Designing an antibody Fv against a cytidyltransferase-like protein

A histidine on a loop, ringed by the starting antibody's CDR-H2, marks this site. The target is a cytidyltransferase-like domain-containing protein from a marine sediment metagenome, possibly just one domain of it. Nothing here is assayed: all structures and effects on binding are model predictions.

Target: MKMVLVSGGFDPLHDGHLDLLEGAAQYGSVIVALTSDAWLVRKKGYAFLPWLVRARILRALEPVHDVINFNDGDNSTCSALLKVLPQIFANGGDRTEADSREHEVCHKFGIKELFDVGGPKKVSSQGLVNDAIFECTGLRP

Starting Fv: VH: DVQLQESGPSLVKPSQTLSLTCSVTGDSIGEGLLSWIRKFPGNRLEYMGYVNYNGRTWYNPSLKSRISITRDTSKNQYYLDLNSVTTEDTATYYCANWGLDYWGQGTLVTVSA VL: DIVLTQSPATLSVTPGNSVSLSCRASQSIYMQVHWYQQKSHESPRLLIKATALRESGIPSRFSGSGSGTDFTLSINSVETEDFGMYFCQQRRYDPPTFGGGTKLEIK

This is the structural model for those sequences.
Amino acid sequence: MKMVLVSGGFDPLHDGHLDLLEGAAQYGSVIVALTSDAWLVRKKGYAFLPWLVRARILRALEPVHDVINFNDGDNSTCSALLKVLPQIFANGGDRTEADSREHEVCHKFGIKELFDVGGPKKVSSQGLVNDAIFECTGLRP
Amino acid sequence: DVQLQESGPSLVKPSQTLSLTCSVTGDSIGEGLLSWIRKFPGNRLEYMGYVNYNGRTWYNPSLKSRISITRDTSKNQYYLDLNSVTTEDTATYYCANWGLDYWGQGTLVTVSA
Amino acid sequence: DIVLTQSPATLSVTPGNSVSLSCRASQSIYMQVHWYQQKSHESPRLLIKATALRESGIPSRFSGSGSGTDFTLSINSVETEDFGMYFCQQRRYDPPTFGGGTKLEIK
């Protein structure tokens, strides 16, 4: 069983996330390291959907083999990489270079890093939320 | 706390199906995957396979399609069926999470006439 | 299948002395060896994952080292509670496999 780790908030889910997940699934069984609600608050100021809801939605997707939590307090995927020890760590188009800590873990444990999985990023969860705010209020955040 | 507990018959006759249940209580195991492992007399361990939350499975090729691992999400229970057993299937059977850091207590199954 | 060969099969030690247990893989598994302890009538307990990462609650007298094909579990100043079976495991390649075990017993 070849395991491919993908990380992110997926909040809210959009079709660009499916591009990433389907692209990763071409390499093996996709494990999603799903970031905490606290991580979302640190990154964008809110969590749109709680972790359990996001995990349930992701687990319903064809390309997703499993969803796991992990300690993301250092804002890296390192603890998930060490928890899963996948063959492949797959990154989407919004990551053009490795975090040095994640790269160090991947190199040490023989984990292949892939970038640009799923093609260029054309949609963001924050962009969708901001567009909805504009449609409802006329104001740009 | 996550607790795993195996249950089922301790004695099975050759050529029959060995059927075990793993009950998960307390907090969720976090990974959504449940594994079965067995330990033979003489201390040899064998990883048998797993099932995920959607019922997708992976089985050790050594079991030659004799194995079936299933789940019932409403009961938080997982099942192992091993068909056409022989005395060589006598072992202590464990369920565990995918990371193998949470194990059940184990149940000894003897295959004997 | 990746074969993990543990040596010695049995290791007799007086409490207070230090020991090293060997695990050799039939091909490189990078740094992806895991170590388990199993005492009589108990389930296996994960001690060390990924060669050297001690699990929470595991005493500092346990340590791991190695890479590629050769791995070592070290126990400094063995205590009476440490006697039992020790297994190495790999999950880098399918199927996941375990070593044959080392029995640590009182001398």

Numbering is sequential along each chain. H: and L: mark the antibody's heavy and light chains; target residues have no prefix. Initially, CDR-H2 surrounds H65, the light chain covers F109, and both chains reach M1. Each mutant is compared with the parent, the best design up to that point.

1. Checked in silico, Y to P at position H:53 with Y to F at position L:30 looks like a downgrade. H:Y53 lies against R59, H65 and D66 and hydrogen-bonds to the V64 backbone, while L:Y30 covers F109 and G110. The mutant cannot be placed reliably, so contacts offer no explanation. The parent stays.

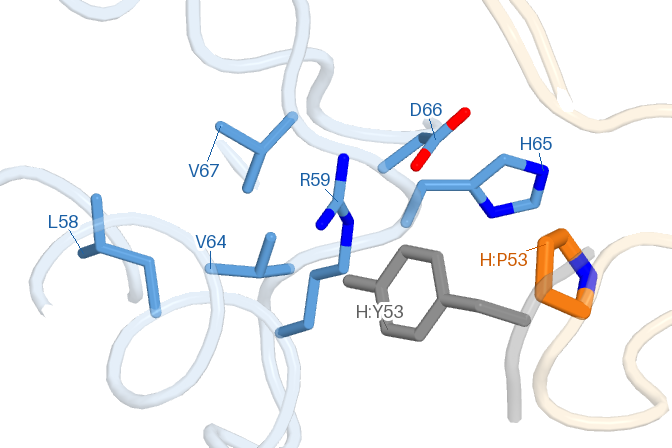
Y to P at H:53 near R59, H65 and D66, with the old side chain gray, the new one orange and target residues blue. Each close-up shows one of several predicted models, with close polar atoms joined by dashes; the text follows the consensus of the predictions, so the two can differ.

2. With G to Y at position H:32 and Y to H at position H:53, predicted binding goes up. H:Y32 only grazes D66, as glycine did. H:H53 keeps the R59 contact and bonds to the backbone of H65 instead of V64, which H:R56 also releases. A compact polar ring may suit this charged patch, though neither mutation is isolated. Both carry forward.

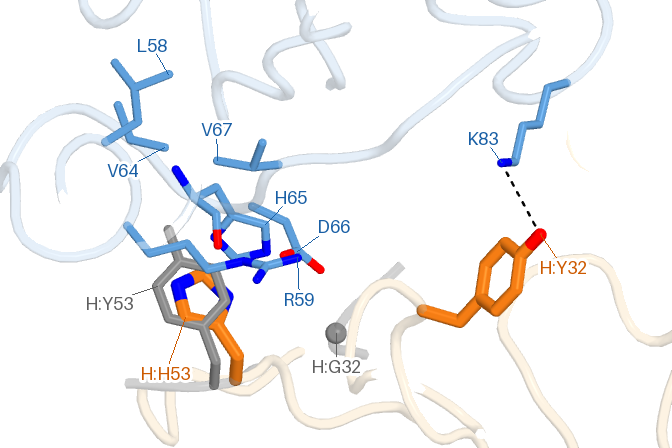
G to Y at H:32 and Y to H at H:53, with R59, H65 and D66.

3. Owing to N to K at position H:54 and D to S at position L:94, the modelled complex strengthens. Asparagine bonds to the R59 backbone; lysine also reaches L61 and V64, plausibly offering its positive charge to carbonyls at the helix end. L:S94 still touches M1 but lacks aspartate's hydrogen bond. This becomes the parent.

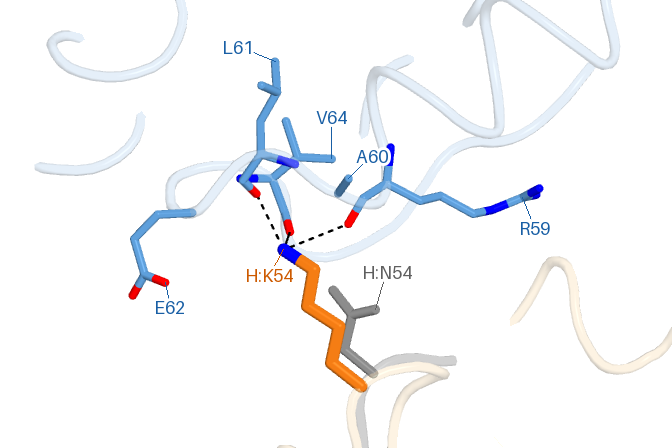
N to K at H:54 beside R59, L61 and V64.

4. Next come Y to D at position H:50 and R to I at position L:91: predicted binding worsens sharply. H:Y50 contacts M1, M3 and H65 and hydrogen-bonds to the last, whereas the short, charged aspartate merely brushes M1. L:I91 trades a backbone bond to Q87 for contact with L85, and L:K49 loses its bonds to L82 and K83. Both mutations are dropped.

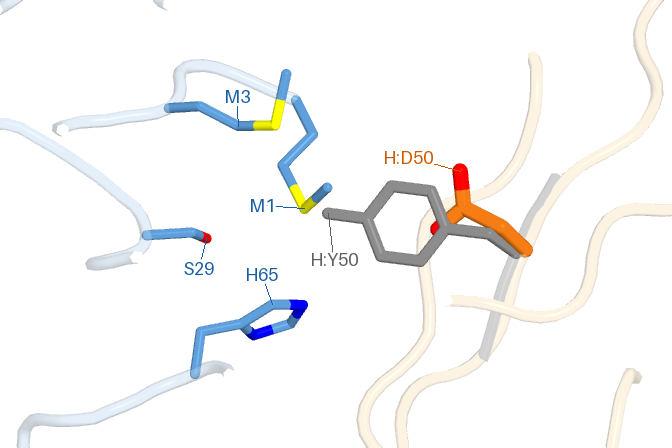
Y to D at H:50 among M1, M3 and H65.

5. In silico, S to P at position H:28 with I to Y at position H:29 looks like an upgrade. Neither original residue holds a lasting contact. H:Y29 now rests against W51 and N69, and its backbone and that of H:G30 bond to R59. H:P28 only skims L52 but may stiffen CDR-H1. The interface widens, and this becomes the parent.

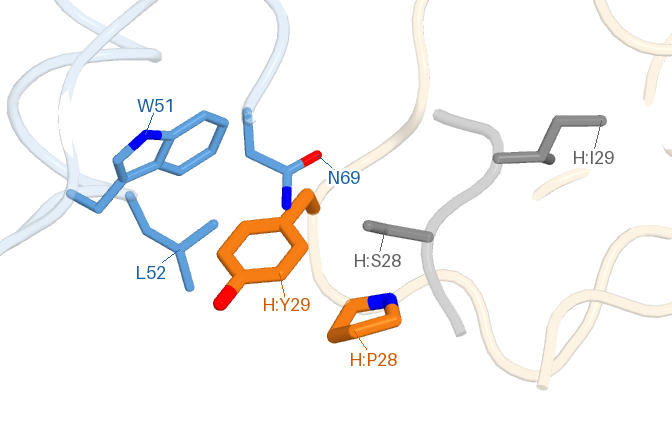
S to P at H:28 and I to Y at H:29 near W51, L52 and N69, with the old binder overlaid on the new pose.

6. With G to Q at position H:30 and Q to L at position L:32, expected binding goes down. H:Q30 keeps the backbone bond to R59. L:L32 still meets L85 and F109, but leucine cannot make glutamine's hydrogen bond to the F109 backbone, a possible cause. L:Y30 also leaves F109. Neither mutation is kept.

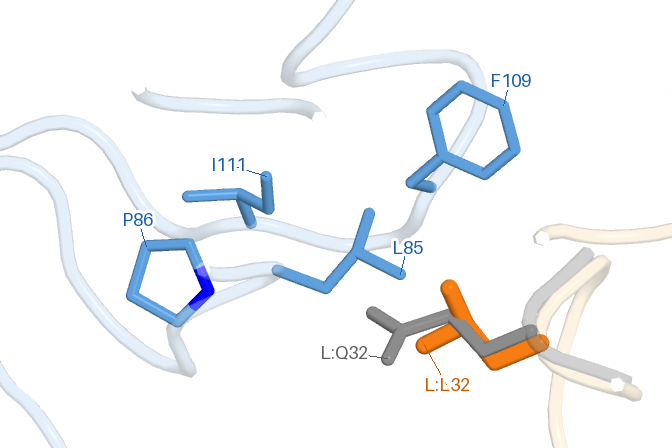
Q to L at L:32 beside L85 and F109.

7. With W to F at position H:58 and M to Y at position L:31, the complex is predicted to hold much as before. H:F58 still touches M1, and L:Y31 still touches K108 and F109. These contacts appear to tolerate some reshaping. The parent remains.

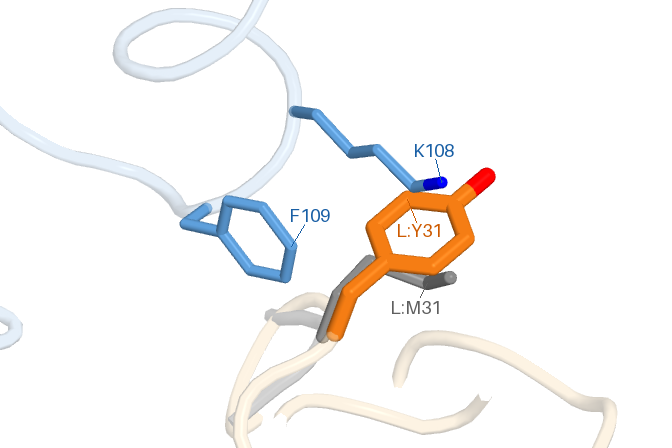
M to Y at L:31 beside K108 and F109.

8. Consider Y to P at position H:29 and P to S at position L:96: computed binding worsens greatly. H:P29 abandons W51, N69 and R59; proline has neither an aromatic ring nor a backbone NH. L:S96 loses M1, and the H:Y50 bond to H65 and H:R56 salt bridge to E62 disappear too. Both mutations are dropped.

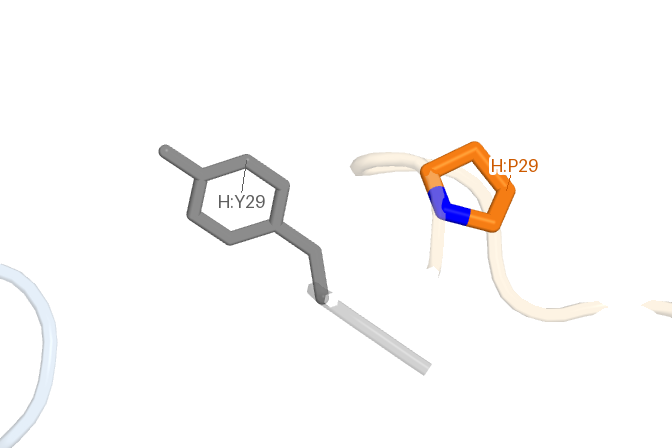
Y to P at H:29, with the old binder overlaid on the new pose and no target residue near enough to draw.

9. Checked in silico, N to I at position H:52 with H to Y at position H:53 looks like a major downgrade. Isoleucine touches H65 but cannot reproduce asparagine's hydrogen bonds to it. Tyrosine loses the bond to D66 that H:H53 makes in the current parent, and H:Y50 lets go of H65. This polar network probably matters, and the parent stays.

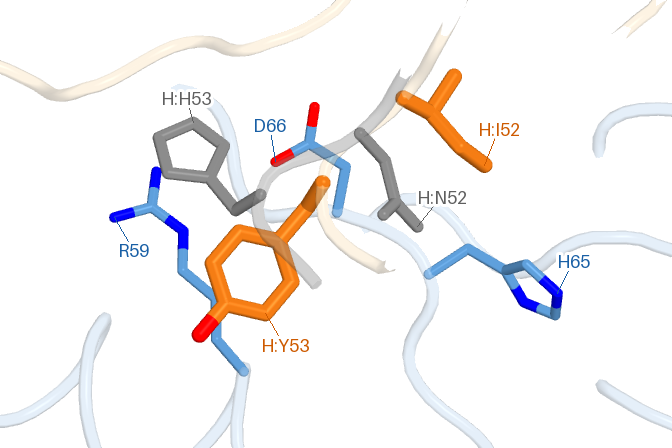
N to I at H:52 and H to Y at H:53, with R59, H65 and D66.

10. With E to G at position H:31 and Y to R at position H:32, predicted binding stays roughly put. The K83 salt bridge goes, as do the contacts H:Y32 now makes with D66 and I68. New backbone bonds, from H:H53 to H65 and H:K54 to E62, may compensate. The parent is retained.

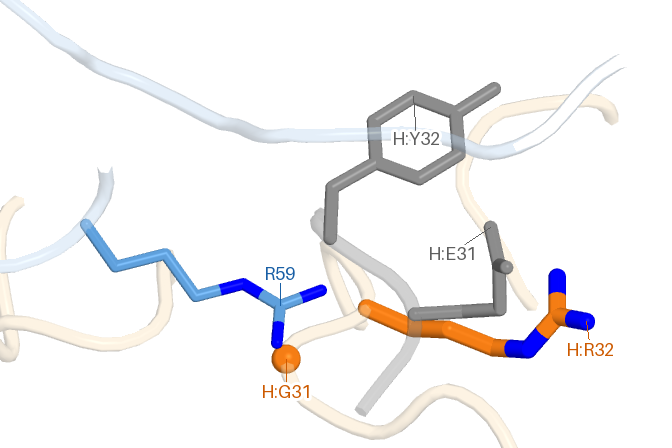
E to G at H:31 and Y to R at H:32 near R59, with the old binder overlaid on the new pose.

11. Owing to G to K at position H:30 and P to S at position L:96, the modelled complex weakens. H:K30 keeps the backbone bond to R59 but adds nothing, and L:S96 again loses M1. Both mutants carrying this serine fare worse, though it is never tested alone. The parent stands.

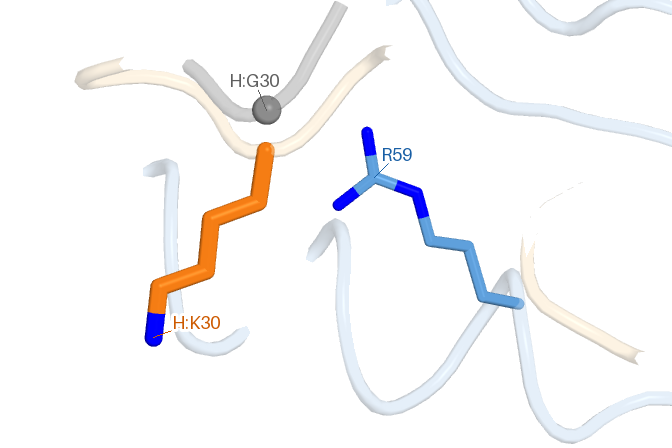
G to K at H:30 beside R59.

12. Take N to V at position H:52 and M to W at position L:31: expected binding worsens. L:W31 preserves the K108 and F109 contacts. H:V52 touches H65 and D66 without hydrogen bonding, and H:H53 loses D66. As with isoleucine, nonpolar contact seems a poor substitute for asparagine's amide. Neither mutation is kept.

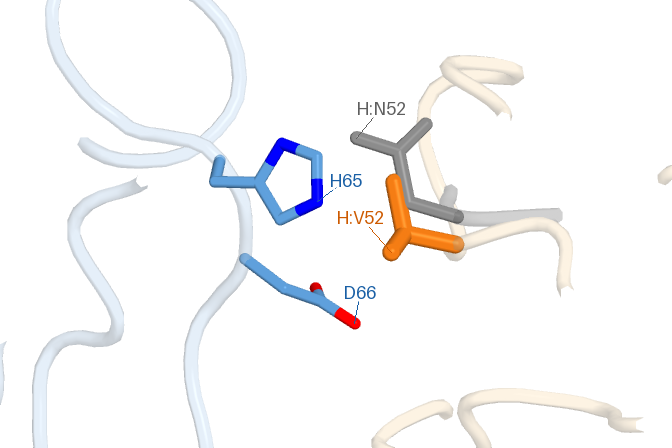
N to V at H:52 beside H65 and D66.

13. In silico, Y to F at position H:29 with R to G at position H:56 looks like a downgrade. Lacking the hydroxyl, H:F29 keeps W51 and gains L52 but loses N69 and the backbone bond to R59. H:G56 gives up the E62 salt bridge. Either loss could be responsible, and the parent stays.

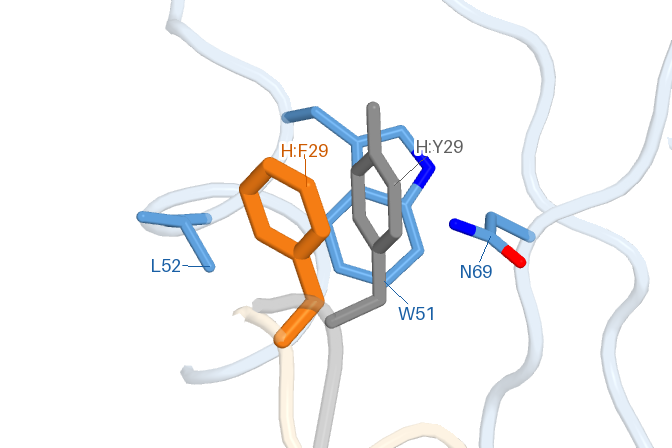
Y to F at H:29 among W51, L52 and N69.

14. With Y to L at position H:29 and Y to F at position H:32, computed binding goes down. H:L29 retains only W51, and H:F32 leaves D66 and I68. Since mutant 10 tolerates losing those H:32 contacts, H:29 is the likelier cause. Both mutations are dropped.

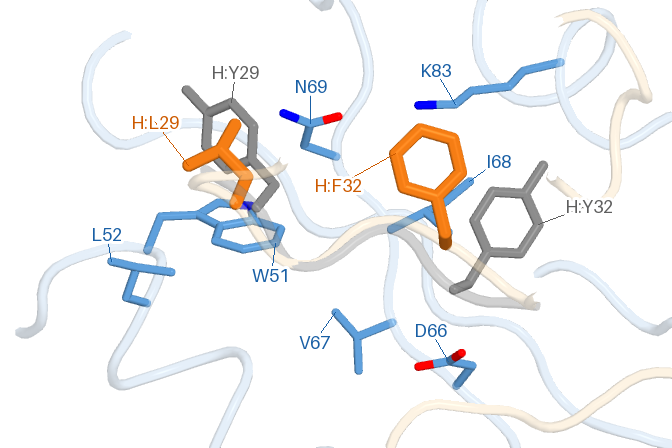
Y to L at H:29 and Y to F at H:32, with W51, D66, I68 and N69.

15. Owing to Y to F at position H:29 and W to P at position H:98, the modelled complex weakens severely. H:F29 touches only L52, H:G30 releases R59, and H:P98 loses tryptophan's contact with M1. The drop exceeds that of mutant 13, which shares the phenylalanine, suggesting that CDR-H3 needs its bulky ring or tolerates proline poorly. The parent remains.

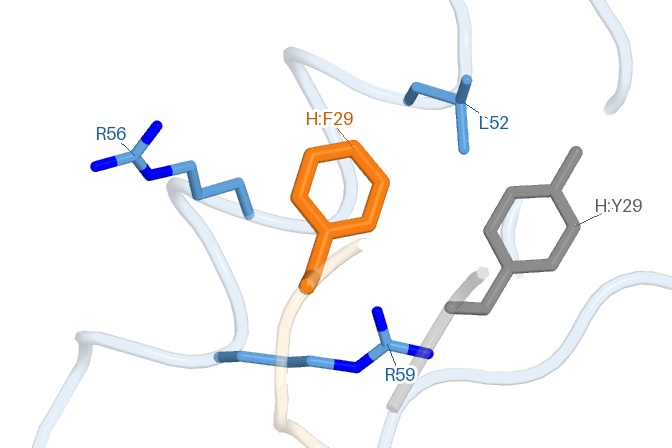
Y to F at H:29 near L52 and R59, with the old binder overlaid on the new pose.

16. Consider Y to H at position H:50 and H to L at position H:53: predicted binding worsens. The shorter H:H50 reaches M1 but not M3 or H65. H:L53 keeps R59 but cannot hydrogen-bond to D66. Both reach and polarity seem to count here, and the parent stays.

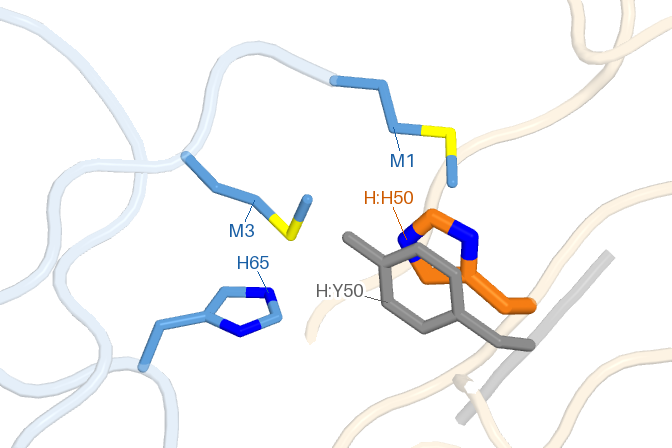
Y to H at H:50 among M1, M3 and H65.

17. Checked in silico, Y to R at position H:32 with R to K at position L:92 looks like a wash. L:K92 preserves the bonds to Q87 and G110. H:R32 leaves D66 and I68 and sits near the like-charged R59, perhaps offset by new contacts from H:L33 to H65 and L:K49 to K83. The parent is retained.

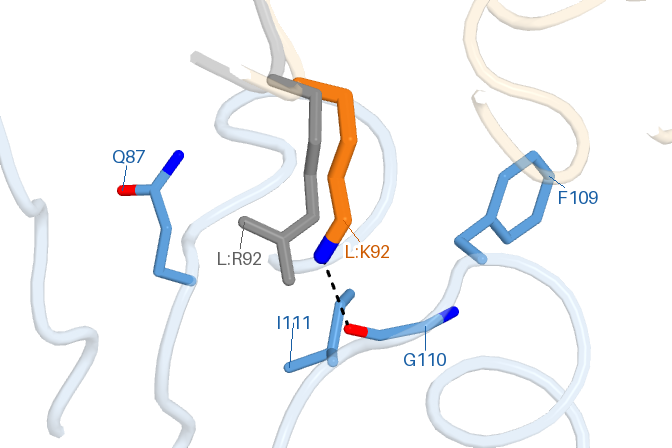
R to K at L:92 near Q87 and G110.

The best design overall is mutant 5, which includes the mutations of mutants 2 and 3. It is predicted to bind far better than the starting Fv, with a confidently modelled interface.

Final Fv: VH: DVQLQESGPSLVKPSQTLSLTCSVTGDPYGEYLLSWIRKFPGNRLEYMGYVNHKGRTWYNPSLKSRISITRDTSKNQYYLDLNSVTTEDTATYYCANWGLDYWGQGTLVTVSA VL: DIVLTQSPATLSVTPGNSVSLSCRASQSIYMQVHWYQQKSHESPRLLIKATALRESGIPSRFSGSGSGTDFTLSINSVETEDFGMYFCQQRRYSPPTFGGGTKLEIK

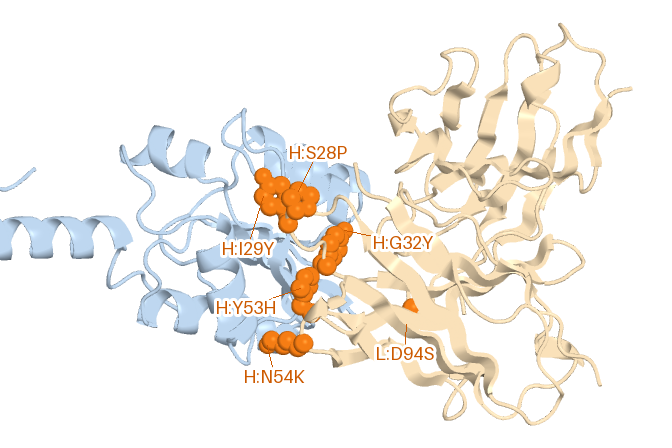
The final complex, with the target pale blue, the binder pale orange and side chains changed from the start as orange spheres.

What does this target want? Mutations always come in pairs here, so single-position preferences are inferences. Around H65, the predictions favor rings and hydrogen bonds: tyrosine at H:50 spanning M1, M3 and H65, asparagine at H:52, and histidine at H:53 between R59 and D66. They also favor lysine at H:54 for the nearby backbone, tyrosine at H:29 against W51 and N69, and glycine at H:30.

Elsewhere they favor keeping H:W98 and L:P96 against M1, glutamine at L:32 for the F109 backbone, and arginine at H:56 opposite E62. There appears to be more freedom at H:31, H:32, H:58, L:31 and L:92. They disfavor aliphatic side chains at H:52 and H:53, shorter ones at H:50, and proline at H:29, H:53 or H:98.